# Reshaping a minibinder against a bacterial helix-turn-helix regulator

The target was a bacterial helix-turn-helix transcriptional regulator, or possibly one domain of it.

Target sequence: MKNKKRSNCPISHSLDIIGDKWSLIILRDMMFNGKNFYNEFLNSDEGISTNILANRLEMLVNYNIIKKQQDLHSKAKWYYSLTEKGIDFLPTVVELILWGLKHDRMKTPKIKYVLSILDNKDSFIEKSMIELKIANQK

The site lay near its C-terminal end, where a loop joins two helices. Facing it were the first and third helices of a 69-residue minibinder.

Starting design: QSVDEESEEMLKAAKRIMIKNGISEEKIEKYLKELKRKFEELKKKYSGEELIDAFEEKVLDHLLDILRQ

Co-folded model of the target and the binder:
């Protein structure tokens, strides 16, 4: 883990973790697309390369945003899951979704999630975080 | 749950969203009528799950247009 900071600004520190689009895409896929395995992350619509994916997964592990464990059914595979610290980032991702939808016209593949967020943001966040915490109890 | 029940739940959610965002009751009634008309038009083309998916997209597009004003 990198111990030196550019500054004491909390935003500057957060950018070391989330200042890269691929880190956020991986987190989105874990939170909302049910992805937990390397090959699943590799199949993102955005087209992440193998070198970038491997690097970003290791970085997220080093920052304790995600954790990896040997898969119970295939010992050659790593299973990635969000830590409590990682799950705490979900409300911020919801705000990014809302900001993006407000300022750009785009067709979203997750219509039901967006409608749920618009209807009751706090309820959506609470339910989503609880579901992720339950999934962590292995 | 029937397609008619699912459409009514979406219209209720759309109403709640518009109320939360300060849209006047008069405009809400107008927008809900437009969404109901769109649902009836979609029923001529789609059924079952495809109808509900198409309507969800129309509801979201309509809401985003309203909220961007």
């Amino acid at each position: 883990m990198k111990n030196k900071k550019r500054s004491n600004c909390p935003i500057s520190h957060s950018l070391d973790i989330i200042g890269d689009k691929w880190s956020l895409i991986i987190l989105r896929d874990m939170m909302f697309n049910g992805k937990n395995f390397y090959n699943e992350f590799l199949n993102s619509d955005e087209g992440i390369s193998t070198n970038i994916l491997a690097n970003r997964l290791e970085m997220l592990v080093n920052y304790n945003i995600i954790k990896k464990q040997q898969d119970l059914h295939s010992k050659a595979k790593w299973y990635y899951s969000l830590t409590e610290k990682g799950i705490d980032f979900l409300p911020t991702v919801v705000e990014l979704i809302l900001w993006g939808l407000k300022h750009d016209r785009m067709k979203t593949p997750k219509i039901k999630y967006v409608l749920s967020i618009l209807d009751n943001k706090d309820s959506f966040i609470e339910k989503s975080m609880i579901e992720l915490k339950i999934a962590n109890q292995k | 749950q029937s397609v008619d029940e699912e459409s009514e739940e979406m219209l209720k959610a759309a109403k709640r969203i518009m109320i939360k965002n300060g849209i006047s009751e008069e405009k809400i009634e107008k927008y809900l009528k437009e969404l109901k008309r769109k649902f009836e038009e979609l029923k001529k083309k789609y059924s079952g799950e495809e109808l509900i998916d198409a309507f969800e997209e129309k509801v979201l597009d309509h809401l985003l247009d309203i909220l961007r004003q």

All the structures and outcomes here were computed, with each predicted complex judged at its interface, and none was measured. Each mutant was built on the best design so far and compared with it. Replaced residues always belong to the binder, and the residues they touch belong to the target.

## The L118–D119 patch and the hydrophobic centre

We begin with I17S, K20F and D65E. Binder I17 had packed against target L118 and D119, K20 had hydrogen-bonded to the D119 backbone, and D65 had formed a salt bridge with R105. The modelled interaction got much weaker, and no reliable pose emerged. Serine offers little packing surface and phenylalanine cannot donate that hydrogen bond, so either could have contributed.

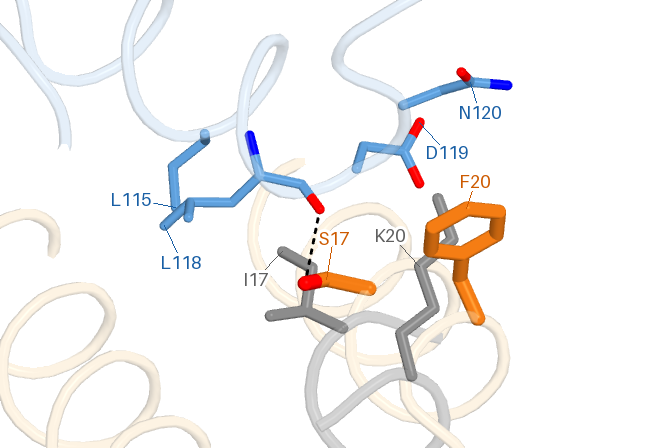
I17S and K20F near target L118 and D119, with old side chains gray, new ones orange and target residues blue. The close-ups each come from a single predicted structure, whose polar contacts are dashed; some don't hold up in repeat predictions, and the text doesn't count them.

The next mutant combined E57K and L64Y. E57 had paired with target K107 and leaned on I111, while L64 had rested on L101. The prediction was essentially unchanged. The lysine settled against T108, and the tyrosine kept L101 while reaching P109, suggesting room for a ring at position 64.

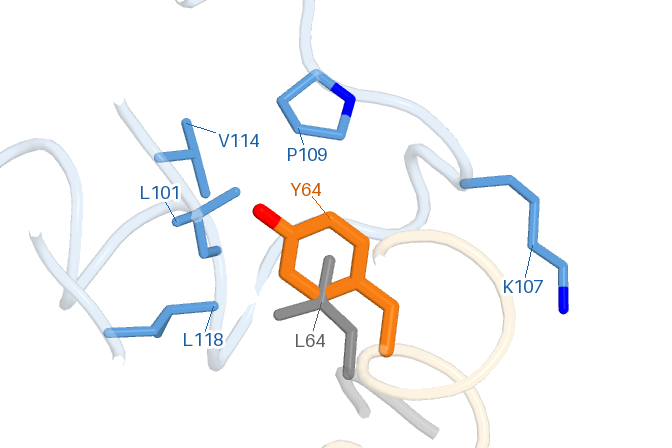
L64Y beside target L101 and P109.

Then came I17N, L63W and L67G. Besides I17 on its patch, this involved L63, which grazed target L115, and L67, which grazed L118. The predicted loss was large, with no dependable pose. Polarity at 17, bulk at 63 and a helix-loosening glycine were all plausible causes.

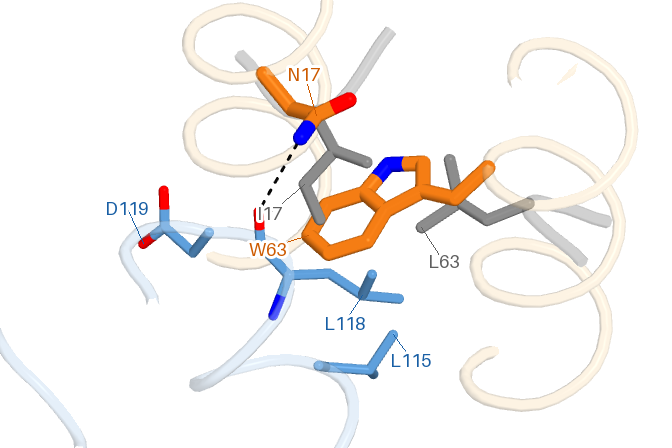
L63W and I17N near target L115, L118 and D119.

I17R, K20Y and L60F changed both residues beside target D119, along with a leucine nestled against I111, V114 and L115. This mutant scored far below the starting design and could not be placed confidently. The larger side chains may have crowded the interface.

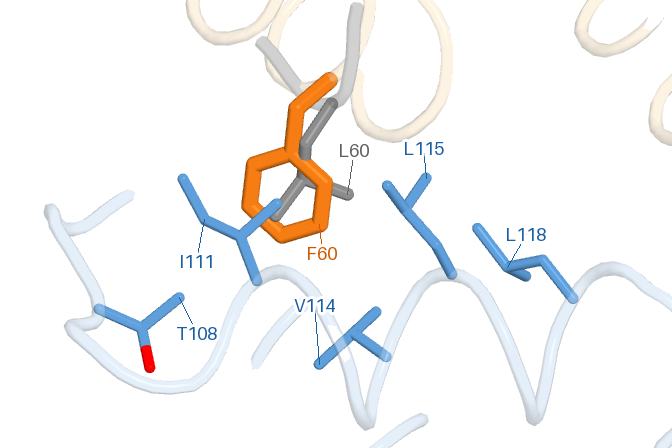
L60F facing target I111, V114 and L115.

In R16E, L60Q and L67R, the same central leucine changed with L67, on the fringe of target L118, and R16, which had a salt bridge to D119. Binding was predicted to weaken sharply, and the pose was uncertain. Glutamate would probably repel D119, while glutamine would suit the hydrophobic centre poorly.

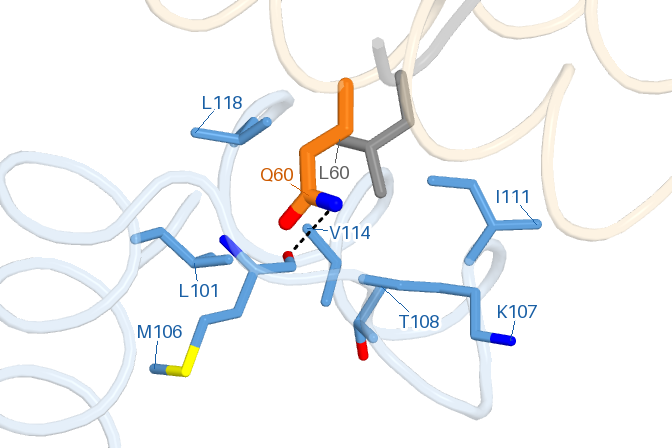
L60Q near target I111, V114 and L118.

A13E, E56D and L67I came next. A13 had brushed target D119, E56 had packed on K112, and L67 had only skimmed L118. The result was a predicted loss, again without a trustworthy pose. An acid at 13, so near D119, may have been unwelcome.

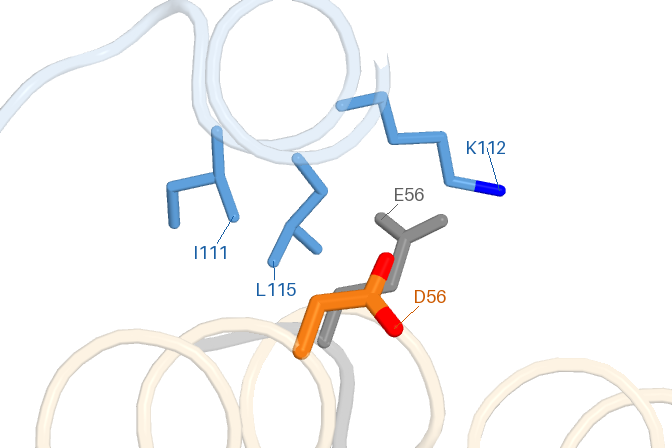
E56D beside target I111, K112 and L115.

## Both ends of the site and the loop between

Another mutant joined I17Q and K20E, at the D119 end, with R68F. R68 had hydrogen-bonded to the backbone of target L101 and D104 and lain against R105, despite their shared positive charge. The modelled interaction became far weaker, leaving no convincing pose. Neither glutamate nor phenylalanine could donate the old hydrogen bonds, which may have mattered.

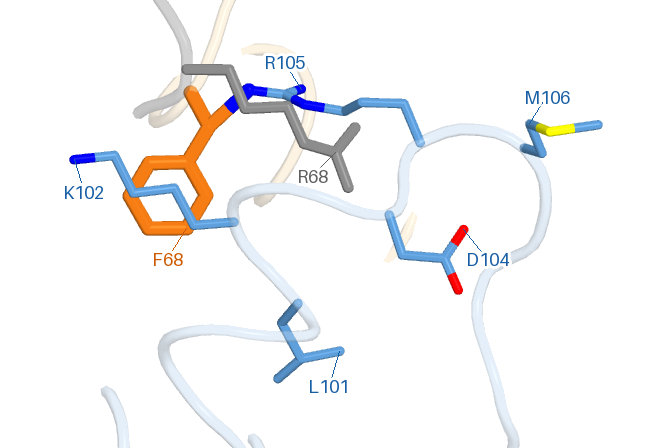
R68F near target L101, D104 and R105.

I17M, L60D and L67E altered the residues on target L118 and D119, on the central I111–V114–L115 patch, and at the edge of L118, respectively. They were predicted to diminish binding greatly, and the pose was unresolved. Burying aspartate among hydrophobic side chains was a likely cost.

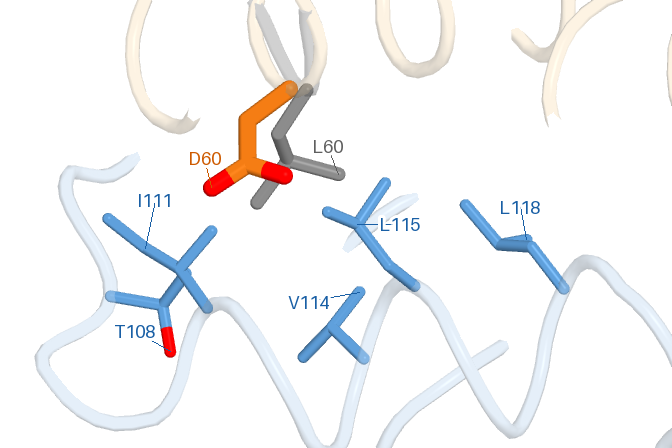
L60D, laid onto the earlier design's pose, near target I111, V114 and L115.

Next, E56L and R68H replaced the glutamate against target K112 and the arginine against R105. The pair was predicted to strengthen binding and became the best design so far. L56 spread across K110, I111, K112 and L115, while H68 stayed on R105 and hydrogen-bonded to the K102 backbone. Binder E6 gained a salt bridge with K112, and M10 and A13 met L115, although E57 lost K107. Broader hydrophobic packing and relief of charge repulsion could both have helped, but neither replacement was tested alone.

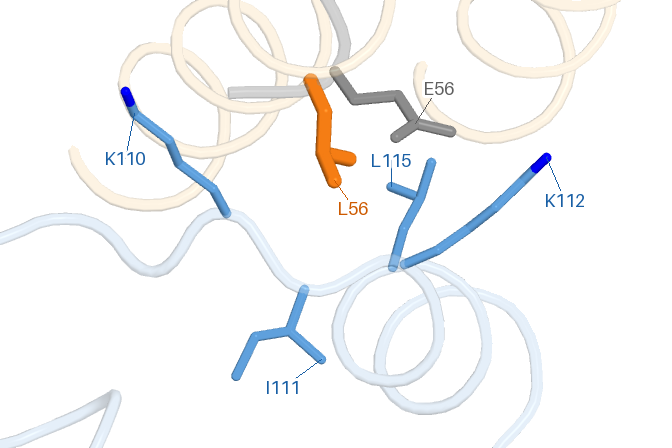
E56L against target K110, I111, K112 and L115.

On this new background came L60H, D61G and D65N. L60 now packed on target P109, V114 and L115. D61 and D65 both formed salt bridges with R105, and D61 also hydrogen-bonded to T108. The mutant scored below its parent. Histidine kept the packing partners and added backbone hydrogen bonds, but G61 hardly reached T108 and N65 had no steady partner. Losing the acids around R105 seemed the likeliest explanation.

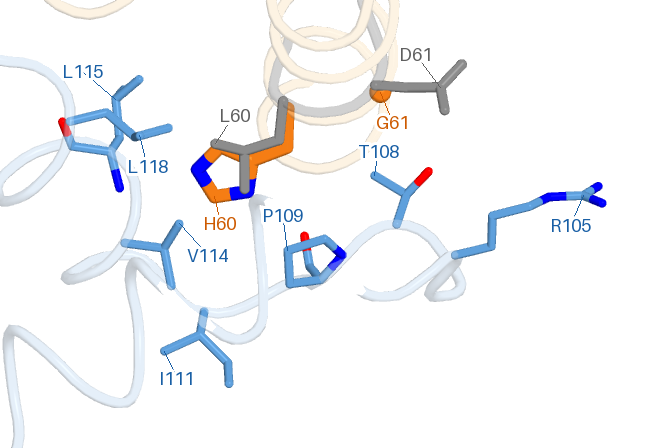
L60H and D61G near target R105, T108, V114 and L115.

I17V and A54K changed the isoleucine on target L118 and D119 and an alanine with no lasting target contact. The modelled interaction held about level, so neither was kept. Valine preserved both contacts, apparently being large enough for the patch, and K54 stayed clear of the target. Binder E49 and D53 took over from E6 in pairing with K112.

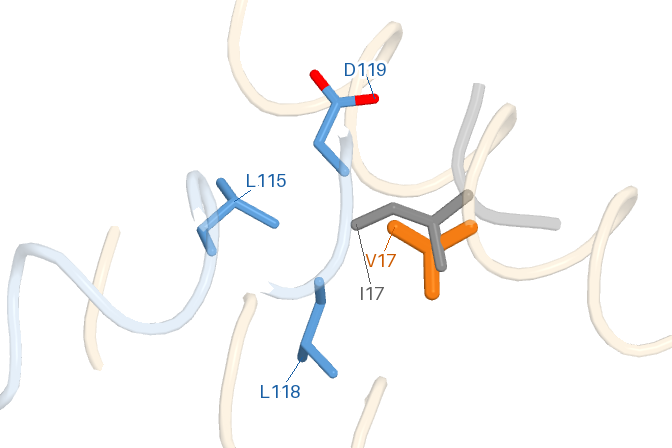
I17V beside target L115, L118 and D119.

K20N and D53E followed. K20 still bonded to the target's D119 backbone, and D53 lightly touched K110. Together they were predicted to weaken binding. N20 scarcely reached D119, E53 found no stable contact, and binder E6, M10 and A13 let go of K112 or L115. Asparagine may have been too short to hold helix 1 in place.

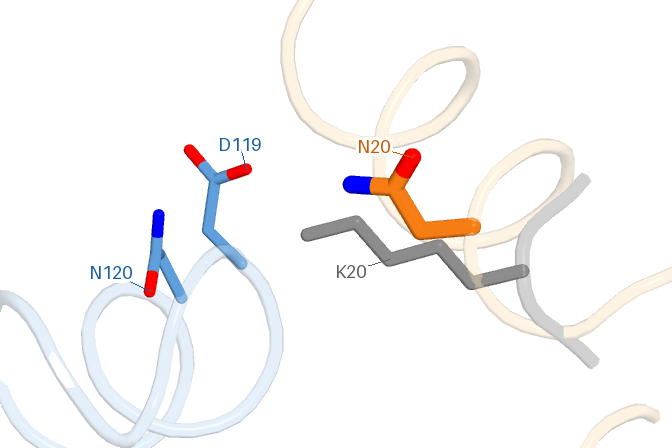
K20N near target D119 and N120.

With K20L, E57D and L60I, the changes fell on that same backbone bond, on a glutamate that now packed on target T108 and paired with K110, and on the central leucine. A large predicted loss resulted. L20 made no hydrogen bond, D57 lost K110, and I60 touched T108 and V114 but no longer L115. D61 also lost its bridge to R105, so even the conservative replacements may have shifted helix 3.

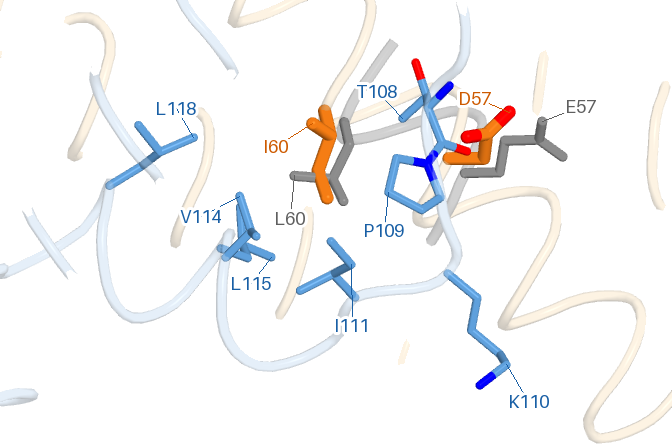
L60I and E57D near target T108, K110, V114 and L115.

## Around L101 and R105, and across to D119

L64I and H68Y replaced the leucine on target L101 and R105 and the histidine bonded to the K102 backbone. The mutant scored roughly even with the best design so far. I64 only grazed L101 and P109, while Y68 packed on L101 and K102 without the hydrogen bond. The ring's packing may have offset what was lost.

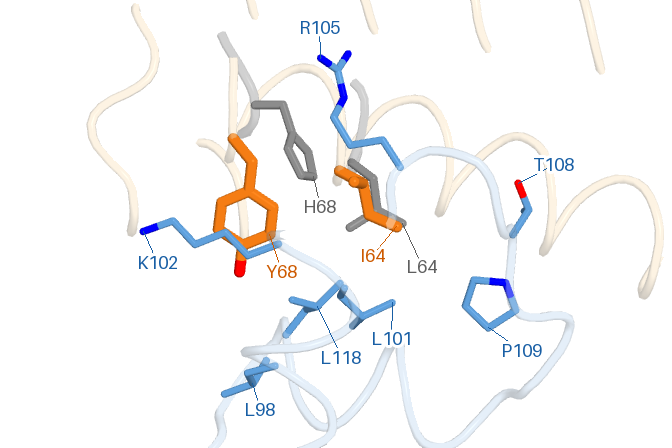
L64I and H68Y beside target L101, K102 and R105.

E6Q and K20Q changed the residues holding target K112 by a salt bridge and D119 by a backbone hydrogen bond. Predicted binding hardly moved. Q6 fell almost out of contact, suggesting that its bridge was dispensable. Q20 kept the hydrogen bond, evidently having the reach that asparagine lacked.

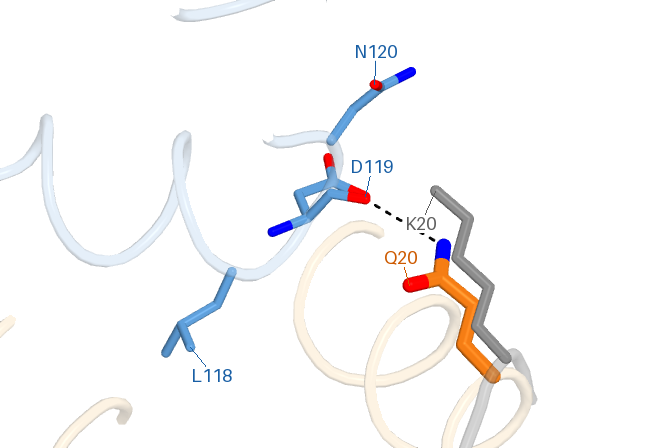
K20Q near target L118, D119 and N120.

L63E and L64K put charges in place of leucines that had skimmed target L115 and packed on L101 and R105. The modelled interaction got much weaker. E63 just brushed L118, and K64 traded its packing for hydrogen bonds to the D104 and M106 backbone, while binder D61 lost its bridge to R105. The new bonds were probably poor compensation for hydrophobic contact.

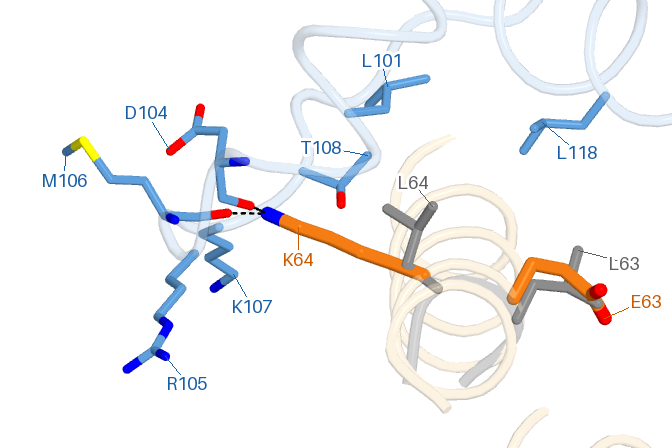
L64K and L63E near target L101, D104, M106 and L118.

I17V returned, now with K36R and H62V. I17 lay on target L118 and D119, whereas K36, in helix 2, and H62 had no steady target contact. The combination was predicted to boost binding and was carried forward. V17 kept its partners, K20 added a hydrogen bond to the L118 backbone, and E49 paired with K112. R36 and V62 made no lasting target contact either. Since I17V had brought no gain alongside A54K, they may have helped indirectly, but the contacts did not settle the cause.

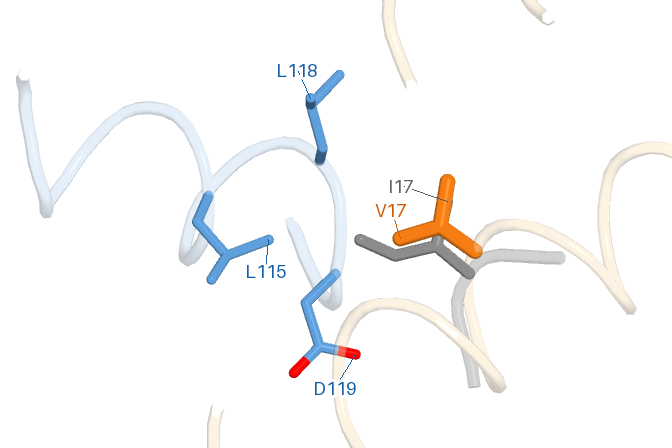
I17V against target L115, L118 and D119.

K20Q, E57T and L64N were then tried on that design. K20 had bonded to the backbone of target L118 and D119, E57 had held T108 and K110, and L64 had packed on L101, R105 and T108. The mutant scored far below its parent. Q20 kept only the D119 bond, T57 barely reached T108, and N64 swapped packing for a hydrogen bond to the M106 backbone. Binder D61 also lost its bonds to R105 and T108. Because K20Q had been tolerated earlier, the helix 3 replacements were the likelier cause.

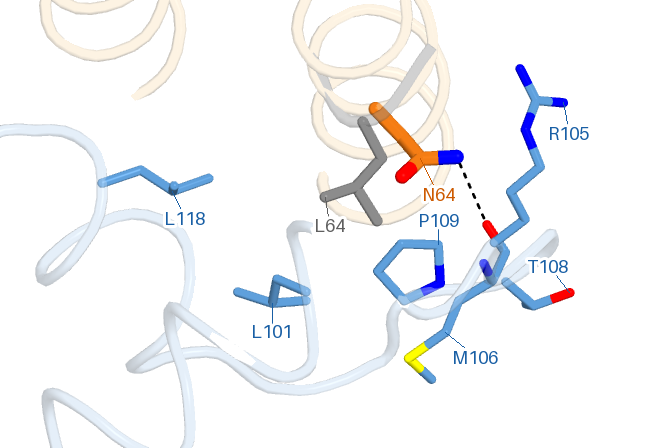
L64N near target L101, R105, M106 and T108.

## What the target wants

The best design overall carried I17V, K36R, E56L, H62V and R68H. It scored far above the start, with a confidently predicted interface.

Final design: QSVDEESEEMLKAAKRVMIKNGISEEKIEKYLKELRRKFEELKKKYSGEELIDAFLEKVLDVLLDILHQ

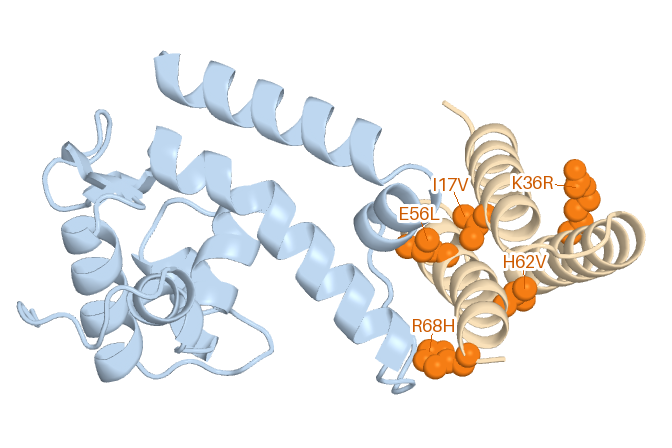
The whole final complex, with the target pale blue, the binder pale orange and side chains that differ from the start as orange spheres.

The predictions favored a hydrophobic strip on the binder: leucines at 56 and 60 over target I111, V114 and L115, with M10 and A13 alongside, valine or isoleucine at 17 on L118, and leucine at 64 on L101, where tyrosine and isoleucine were also tolerated.

Around that strip, they favored complementary charges: binder R16 for target D119, D61 and D65 for R105, E57 for K110, and an acid such as E49 near K112. Position 20 suited a long hydrogen-bond donor, lysine or glutamine, and position 68 an uncharged ring such as histidine.

They argued against replacing L60, putting long or polar side chains at 17, placing lysine or asparagine at 64, adding acids near target D119, or removing those around R105. Since every mutant combined replacements, these position-by-position preferences remained inferences.